Client: What stands out at this site on the target, a C2H2-type domain-containing protein from Fusarium?

Consultant: A loop tyrosine, whose ring offers a packing surface and whose hydroxyl can hydrogen-bond. Every structure and binding effect here is inferred by computation, not observed.

Client: The target is: MTGLATYTNAIITLRPSQLQKLKSLGLYYNSPEPAIICIKYGFAINPTHAPRHPGDKHHIPKSARRGLKPLIYSLNLPNPETLPLQPNGSPPHPNLTVYKGSACKHCGLRSISEKVLLAHMKSKHSKDIKLAAQQQTRHWLSDHIQQGLSFQSWSANDIRRSWIIADNNPTVPITPRIRS

The starting nanobody, numbered sequentially rather than by an antibody scheme, is: EVQLVESGGGLVQAGDSLRLSCTASGRTSSILLMAWFRQAPGKEREFVSVILLSRDAPDYADSVRGRFSISADSAKNTVYLQMNSLKPEDTAVYYCAVAFQRNFDGLSDESEYDHWGQGTQVTVSS

In silico complex, binder last:
């Protein structure tokens, strides 16, 4: 599989002094997926907003941000929404926010809201709900919803482009409940 | 549902300190943000402080920055607001709020918070 042009070409190495400048502003230059990550809030910043972010969100004065805009623009960063997702089961990225939530066992739909997932189940998986009710199971949620999952994503507010994280090998994707 | 219980309010003198607590119970595992808002008599509710629990990352309204400190004990589902150098203009009902959403640009916007406590009164006399 060839990488997309936005992914394969442009890992620019910064000098230690440049990395330290970014760190002093609460920013982290990520590789191999090229991004400027806000360490404080744990997401990859849109490059067009990244020069203002330390002032707007970290309250850092303008004098301390001198030279930041040309530095960030020299990295030629992609929009974080185009970065490749990490595989489900990846170890936690230390600089991204961890979200707690659940997923539909039948199709993998993810949400931090169980209410959203319950509505989804009734709308899209009513046959599976009816079958479980005929079996008189008392594990209604656990039959259809995988709870207790942790997610990460590059961008803020982008649940559709998230991945499930885990601490230990082996990698465990979202799976139906095991036979019992 | 999430239930929030604030405590620690009271009457203090200007220059004093006070520590508020807010404990969340119920379906707490998906809580992303815990915040404090306050409402003085005759005024609209205003943002005071927020913490992003998973990163222990606080933020503050400019009017309290440097005087107030927010912290969390995730094992107890509790957030604290340490209020130092209190002024009469800090007099208000203080509300705890939680959010499950990820809109970091709207941290000070009360409409982005999903559940609210009943509030605790803080009165600072001159």
């Amino acid at each position: 599989m060839t990488g997309l042009a936005t992914y394969t070409n442009a890992i620019i190495t910064l000098r230690p002094s440049q990395l330290q400048k970014l760190k002093s502003l609460g920013l982290y230059y990520n590789s191999p997926e090229p991004a400027i990550i806000c360490i404080k809030y744990g997401f990859a910043i849109n490059p067009t907003h990244a020069p203002r972010h330390p002032g707007d969100k970290h309250h850092i004065p303008k004098s301390a941000r001198r030279g930041l805009k040309p530095l960030i623009y020299s990295l030629n960063l992609p929009n974080p929404e185009t970065l490749p997702l990490q595989p489900n089961g990846s170890p936690p990225h230390p600089n991204l926010t961890v979200y707690k939530g659940s997923a539909c066992k039948h199709c993998g739909l993810r949400s931090i809201s169980e209410k959203v997932l319950l509505a989804h189940m009734k709308s899209k998986h009513s046959k599976d709900i009816k079958l479980a009710a005929q079996q008189q199971t008392r594990h209604w949620l656990s039959d259809h919803i995988q709870q207790g999952l942790s997610f990460q994503s590059w961008s803020a507010n982008d649940i559709r482009r998230s991945w499930i994280i885990a601490d230990n090998n082996p990698t465990v994707p979202i799976t139906p409940r095991i036979r019992s | 549902e999430v239930q929030l219980v604030e405590s620690g309010g009271g009457l203090v003198q200007a220059g004093d300190s006070l520590r508020l607590s807010c404990t969340a119970s119920g379906r707490t595992s998906s809580i992303l943000l815990m915040a404090w808002f306050r409402q003085a008599p005759g005024k609209e509710r205003e943002f005071v402080s927020v913490i992003l629990l998973s990163r222990d990352a606080p933020d503050y309204a400019d009017s309290v920055r440097g005087r107030f400190s927010i912290s969390a004990d995730s094992a107890k589902n509790t957030v604290y607001l340490q209020m130092n150098s209190l002024k009469p203009e800090d007099t208000a009902v203080y509300y705890c709020a939680v959010a499950f959403q990820r809109n970091f640009d709207g941290l000070s916007d009360e409409s982005e918070y999903d559940h609210w406590g009943q509030g605790t009164q803080v009165t600072v006399s001159s």

How do they meet?

Consultant: That tyrosine, target Y41, lies against binder L52 and R55 in CDR2 and F104 and L107 in CDR3. Binder R27 and D105 form salt bridges with target E114 and K57. Each variant is compared with the template, the best design so far. Changes are always in the binder, and the residues they touch are the target's.

Client: Take S29E+R55W+D59E. S29 in CDR1 grazes K100, and D59 in CDR2 hydrogen-bonds to Y41 and H59. R55 hydrogen-bonds to the backbone of I39, P94 and L96 and packs against Y41, G42 and N95. Better, worse or equivalent?

Consultant: Predicted to be far worse, with no reliable pose. Tryptophan probably cannot reproduce arginine's fan of hydrogen bonds, though the other changes may contribute.

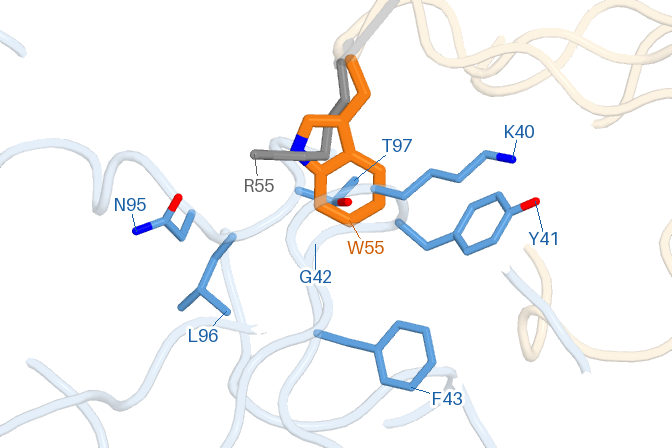
R55W overlaid on the template pose near target Y41, N95 and L96, with the old side chain gray, the new orange and the target blue. Here and below, any dashes link polar atoms that lie close in one sampled model; the description keeps to bonds found in a majority of the models.

Client: In CDR3, R102 rests on Y99 and its backbone bonds to N157, while D105 pairs with K57. Does R55K+R102G+D105I bind more tightly?

Consultant: No, predicted binding is much weaker, and no placement is convincing. Glycine has no side chain to pack and isoleucine cannot form a salt bridge, so several losses may add up.

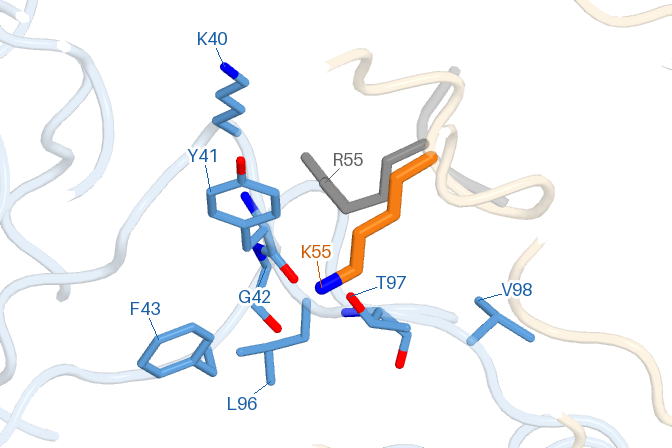
R55K overlaid on the template pose near target Y41, G42 and L96.

Client: S30 in CDR1 bonds to the backbone of K100, and the backbone of P58 in CDR2 bonds to K40. Would S30Y+P58M make the complex more or less stable?

Consultant: More stable, as modelled, so this becomes the template. Y30 packs against K100 and G101 and hydrogen-bonds to S102 and the G148 backbone. M58 keeps the K40 bond, while binder L32 loses Y99 and D59 loses Y41. Either the added packing or release from proline's rigidity could explain the gain.

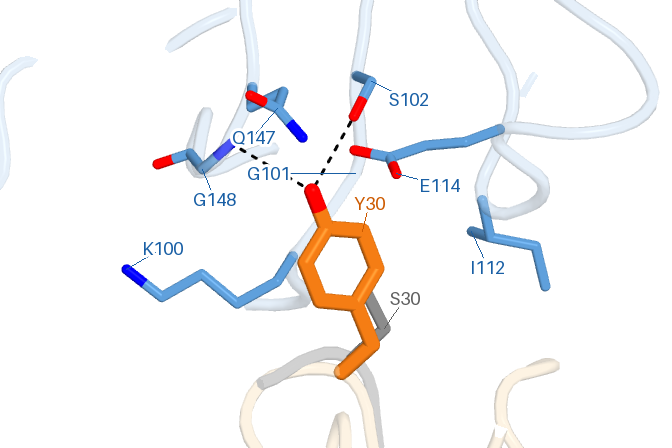
S30Y beside target K100, G101, S102 and G148.

Client: R102 now packs against Y99 and A156 and bonds to S153 and the S155 backbone. D105 still pairs with K57. Is R102K+D105Q enhancing, neutral or detrimental?

Consultant: Strongly detrimental to predicted affinity, leaving no trustworthy pose. Glutamine lacks the charge that complements K57, a plausible cause, but the lysine may also matter.

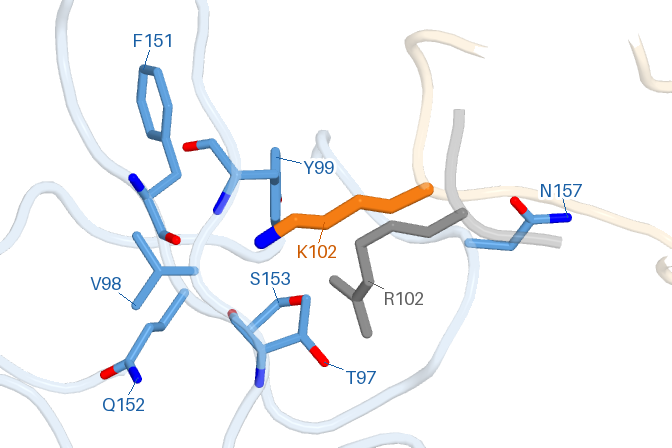
R102K overlaid on the template pose near target Y99, S153 and N157.

Client: S29 only brushes K100, and D59 bonds to target H59. Does S29W+D59H improve binding?

Consultant: No, it makes predicted binding far worse, and the pose is uncertain. Tryptophan may crowd the edge of the site, or histidine may partner target H59 poorly.

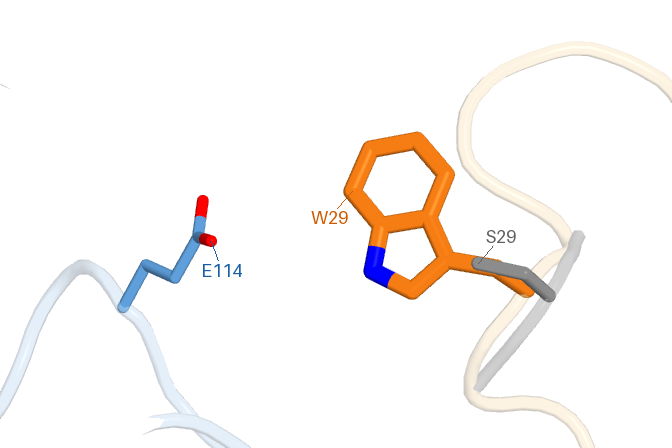
S29W overlaid on the template pose near target E114.

Client: L52 leans on Y41, R55 holds its backbone partners and now touches T97, and D59 bonds to H59. How would you rate L52K+R55K+D59N?

Consultant: A much worse binder in the prediction, without a dependable pose. Lysine preserves the charge at 55 but lacks arginine's flat, branched tip. At 52 it may bring an unwelcome charge against the ring.

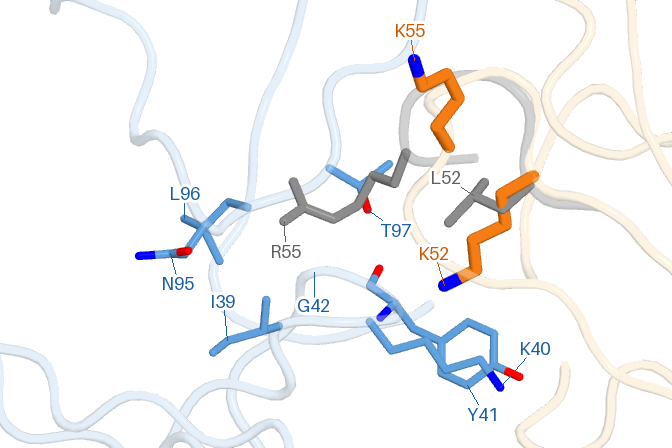
R55K and L52K overlaid on the template pose near target I39, Y41 and L96.

Client: R55 reaches the backbone of I39, P94 and L96, and R102 lies against Y99 and A156. Is binding tighter with R55N+R102V?

Consultant: No, it is expected to be far weaker, with no clear placement. Asparagine can donate hydrogen bonds but is probably too short to bridge those target loops.

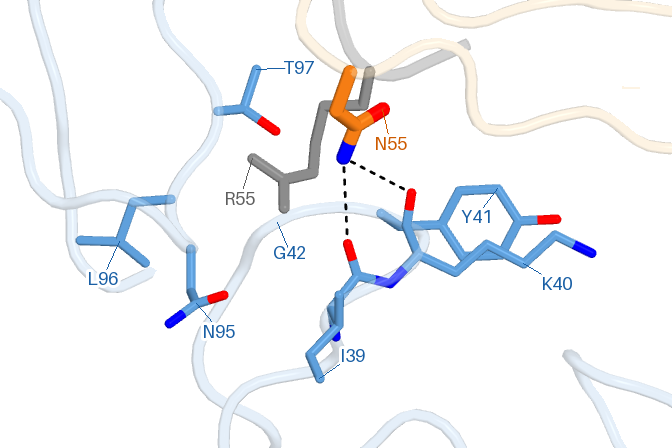
R55N near target I39, Y41, N95 and L96.

Client: L52 and R55 both touch Y41. What would L52E+R55S do to stability?

Consultant: The modelled complex is far less stable and has no settled pose. Serine likely leaves arginine's space empty, while glutamate puts a charge where leucine provides nonpolar packing.

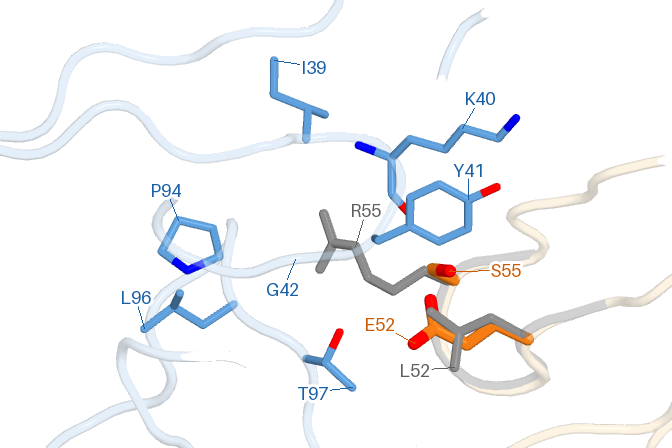
R55S and L52E overlaid on the template pose near target Y41, P94 and L96.

Client: Y30 packs against K100 and G101 and bonds to S102 and G148, while L52 contacts Y41. How would you classify Y30F+L52V?

Consultant: Severely detrimental by prediction, with no credible pose. Phenylalanine lacks the hydroxyl, and valine may fall short of Y41. The effects cannot be separated.

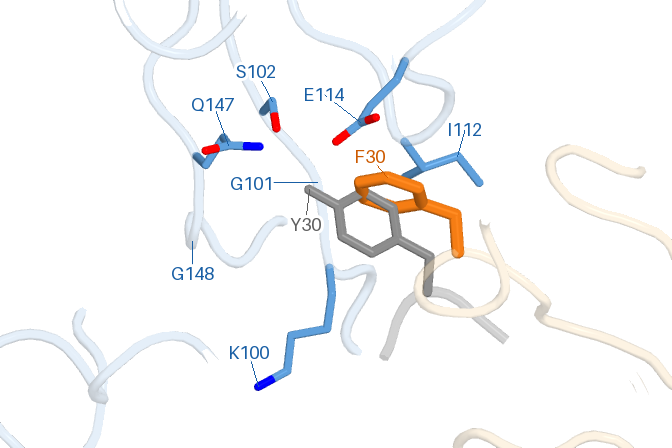
Y30F beside target K100, G101, S102 and G148.

Client: L52 and L107 each pack against Y41. Does L52I+L107Q help?

Consultant: No, computed binding is much worse, and the placement is unresolved. Isoleucine branches closer to the backbone and glutamine is polar, so either could spoil the fit around the ring.

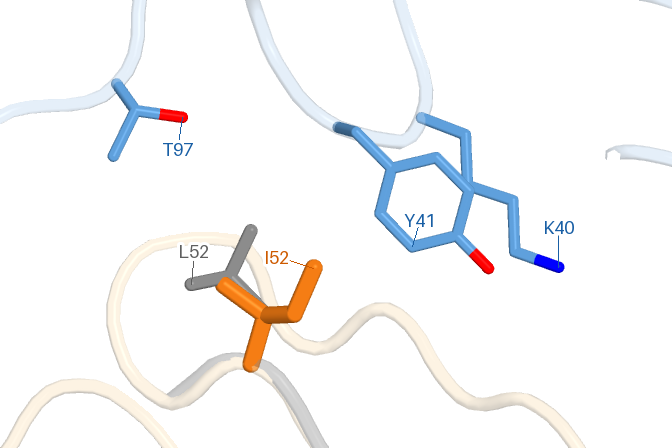
L52I overlaid on the template pose near target K40, Y41 and T97.

Client: A57 in CDR2 sits against K40 and Y41, and N103 in CDR3 skims N157. Is A57W+N103Y better, worse or equivalent?

Consultant: Far worse in the model, with no reliable pose. Both add bulk, and the space alanine occupies may be too tight for it.

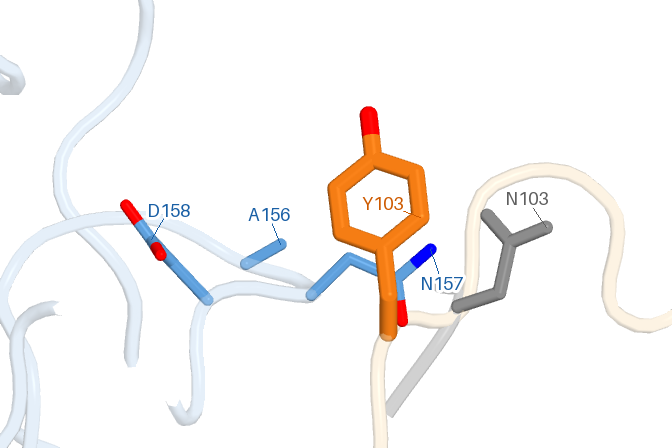
N103Y overlaid on the template pose near target A156, N157 and D158.

Client: D59 bonds to H59, F100 in CDR3 scarcely meets I112, and L107 rests on Y41. Does D59S+F100I+L107W tighten binding?

Consultant: No, predicted binding is much weaker, and no pose is convincing. Tryptophan may overcrowd Y41, although losing the aspartate or reshaping CDR3 could also be responsible.

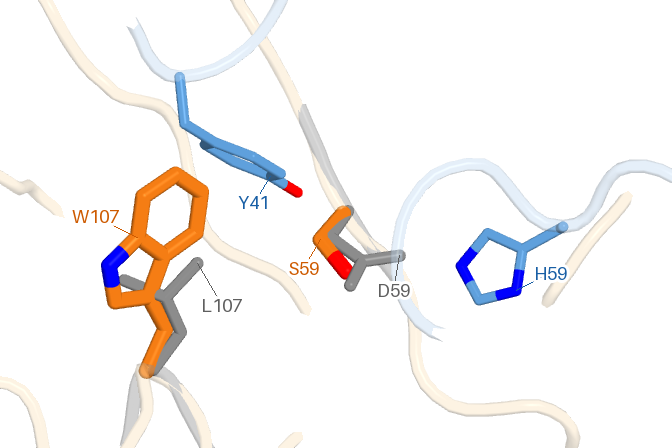
L107W and D59S overlaid on the template pose near target Y41 and H59.

Client: R102 contacts Y99, S153, S155 and A156, while F104 packs against Y41, F43 and A156. Would R102W+F104I raise or lower stability?

Consultant: It raises predicted stability and becomes the template. W102 packs against Y41, F43 and A156 and hydrogen-bonds to Y99. I104 touches Y41, F43 and K57, and binder L32 regains Y99. Tryptophan takes over phenylalanine's aromatic partners, and the smaller isoleucine may make room for it, so the changes plausibly work together.

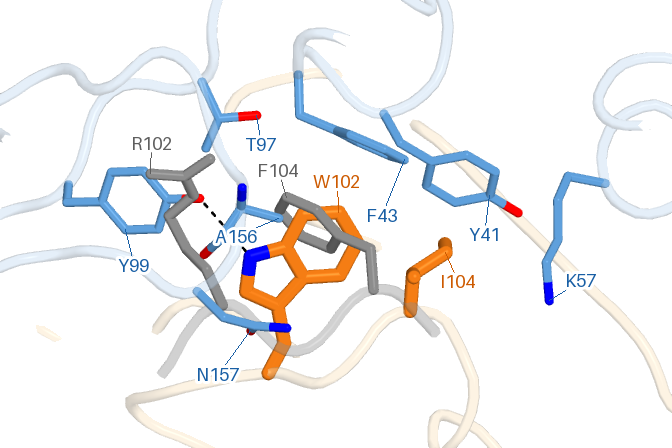
R102W and F104I among target Y41, F43, K57, Y99 and A156.

Client: M58 bonds to K40 through its backbone, and E112 in CDR3 has no lasting target contact. What is the effect of M58T+E112L?

Consultant: Neutral for predicted affinity, so the template stays. T58 keeps the bond, which needs no particular side chain, and L112 finds no steady partner either.

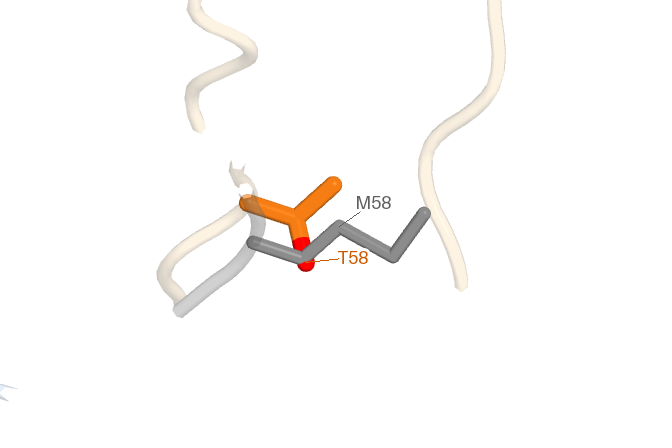
M58T, with no target residue close enough to draw.

Client: Y30 contacts K100, G101 and S102, W102 contacts Y41, F43, Y99 and A156, and N103 grazes N157. Does Y30L+W102I+N103H improve binding?

Consultant: No, predicted binding is far worse. L30 only brushes K100 and I112, H103 still grazes N157, and binder R55 loses T97. I102 packs against T97 and Y99, with a backbone bond to N157, but leaves Y41 and F43. Lost aromatic packing and lost hydrogen bonds at 30 are the likely costs.

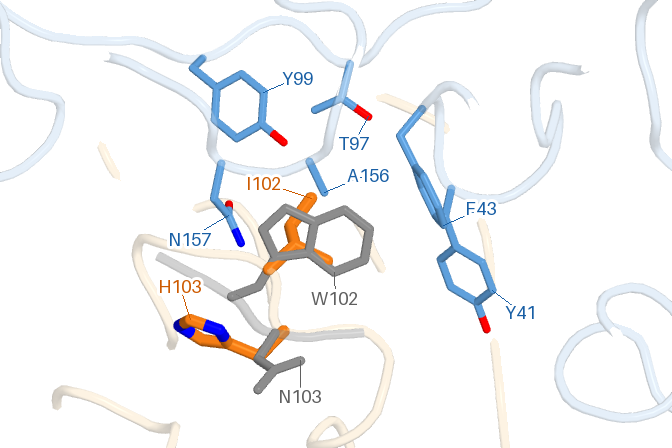
W102I and N103H near target Y41, F43, Y99 and N157.

Client: Y30 lies along K100, G101 and S102, L107 meets Y41, and E112 has no steady partner. How does Y30S+L107M+E112L rate?

Consultant: A better binder by prediction, and the new template. S30 bonds to the backbone of K100 and I112, M107 still packs against Y41, and L112 remains without a partner. Binder R55 loses its L96 bond and binder Q101 its packing against I112. Flexible methionine may fit the ring better, but the contacts do not clearly explain the gain.

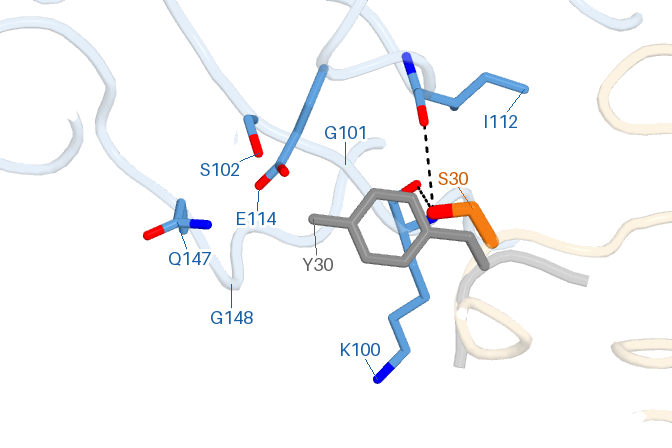
Y30S near target K100, G101, S102 and I112.

Client: A57 touches K40 and Y41. I104 packs against Y41, F43, H53 and K57, with a backbone bond to K57. Is A57V+I104F a tighter binder?

Consultant: No, it is predicted to be far weaker, with no dependable pose. Phenylalanine may now compete with binder W102 for space, or valine may be too bulky at 57.

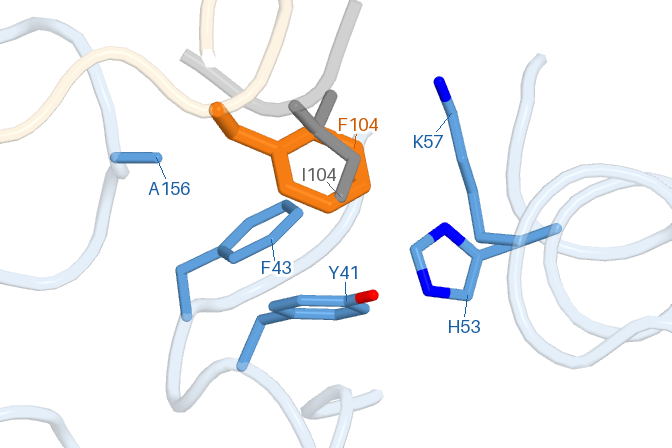
I104F among target Y41, F43, H53, K57 and A156.

Client: Which design is best overall?

Consultant: The one carrying P58M+R102W+F104I+L107M+E112L, with serine restored at 30. Its modelled interface is confident, and its predicted binding is far better than the start's. Its sequence is: EVQLVESGGGLVQAGDSLRLSCTASGRTSSILLMAWFRQAPGKEREFVSVILLSRDAMDYADSVRGRFSISADSAKNTVYLQMNSLKPEDTAVYYCAVAFQWNIDGMSDESLYDHWGQGTQVTVSS

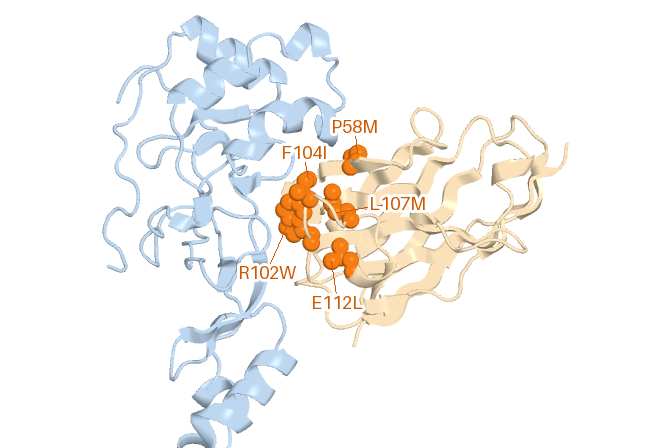
The final complex, target pale blue and binder pale orange, with side chains that differ from the start as orange spheres.

Client: What does this target want from a binder?

Consultant: The predictions favor nonpolar packing around target Y41 and F43: binder L52, a small A57, W102 paired with I104, and methionine or leucine at 107. They favor arginine at 55 to reach the target backbone, and a hydroxyl at 30. Around this core, binder R27 and D105 keep their salt bridges, L32 meets target Y99, and framework R65 holds target H59. Binder positions 58 and 112 appear tolerant.

The predictions argue against replacing binder L52, R55, D59 or D105, enlarging S29 or A57, and putting glutamine or tryptophan at 107. Every variant combines changes, however, so these warnings apply more firmly to the combinations than to any single residue.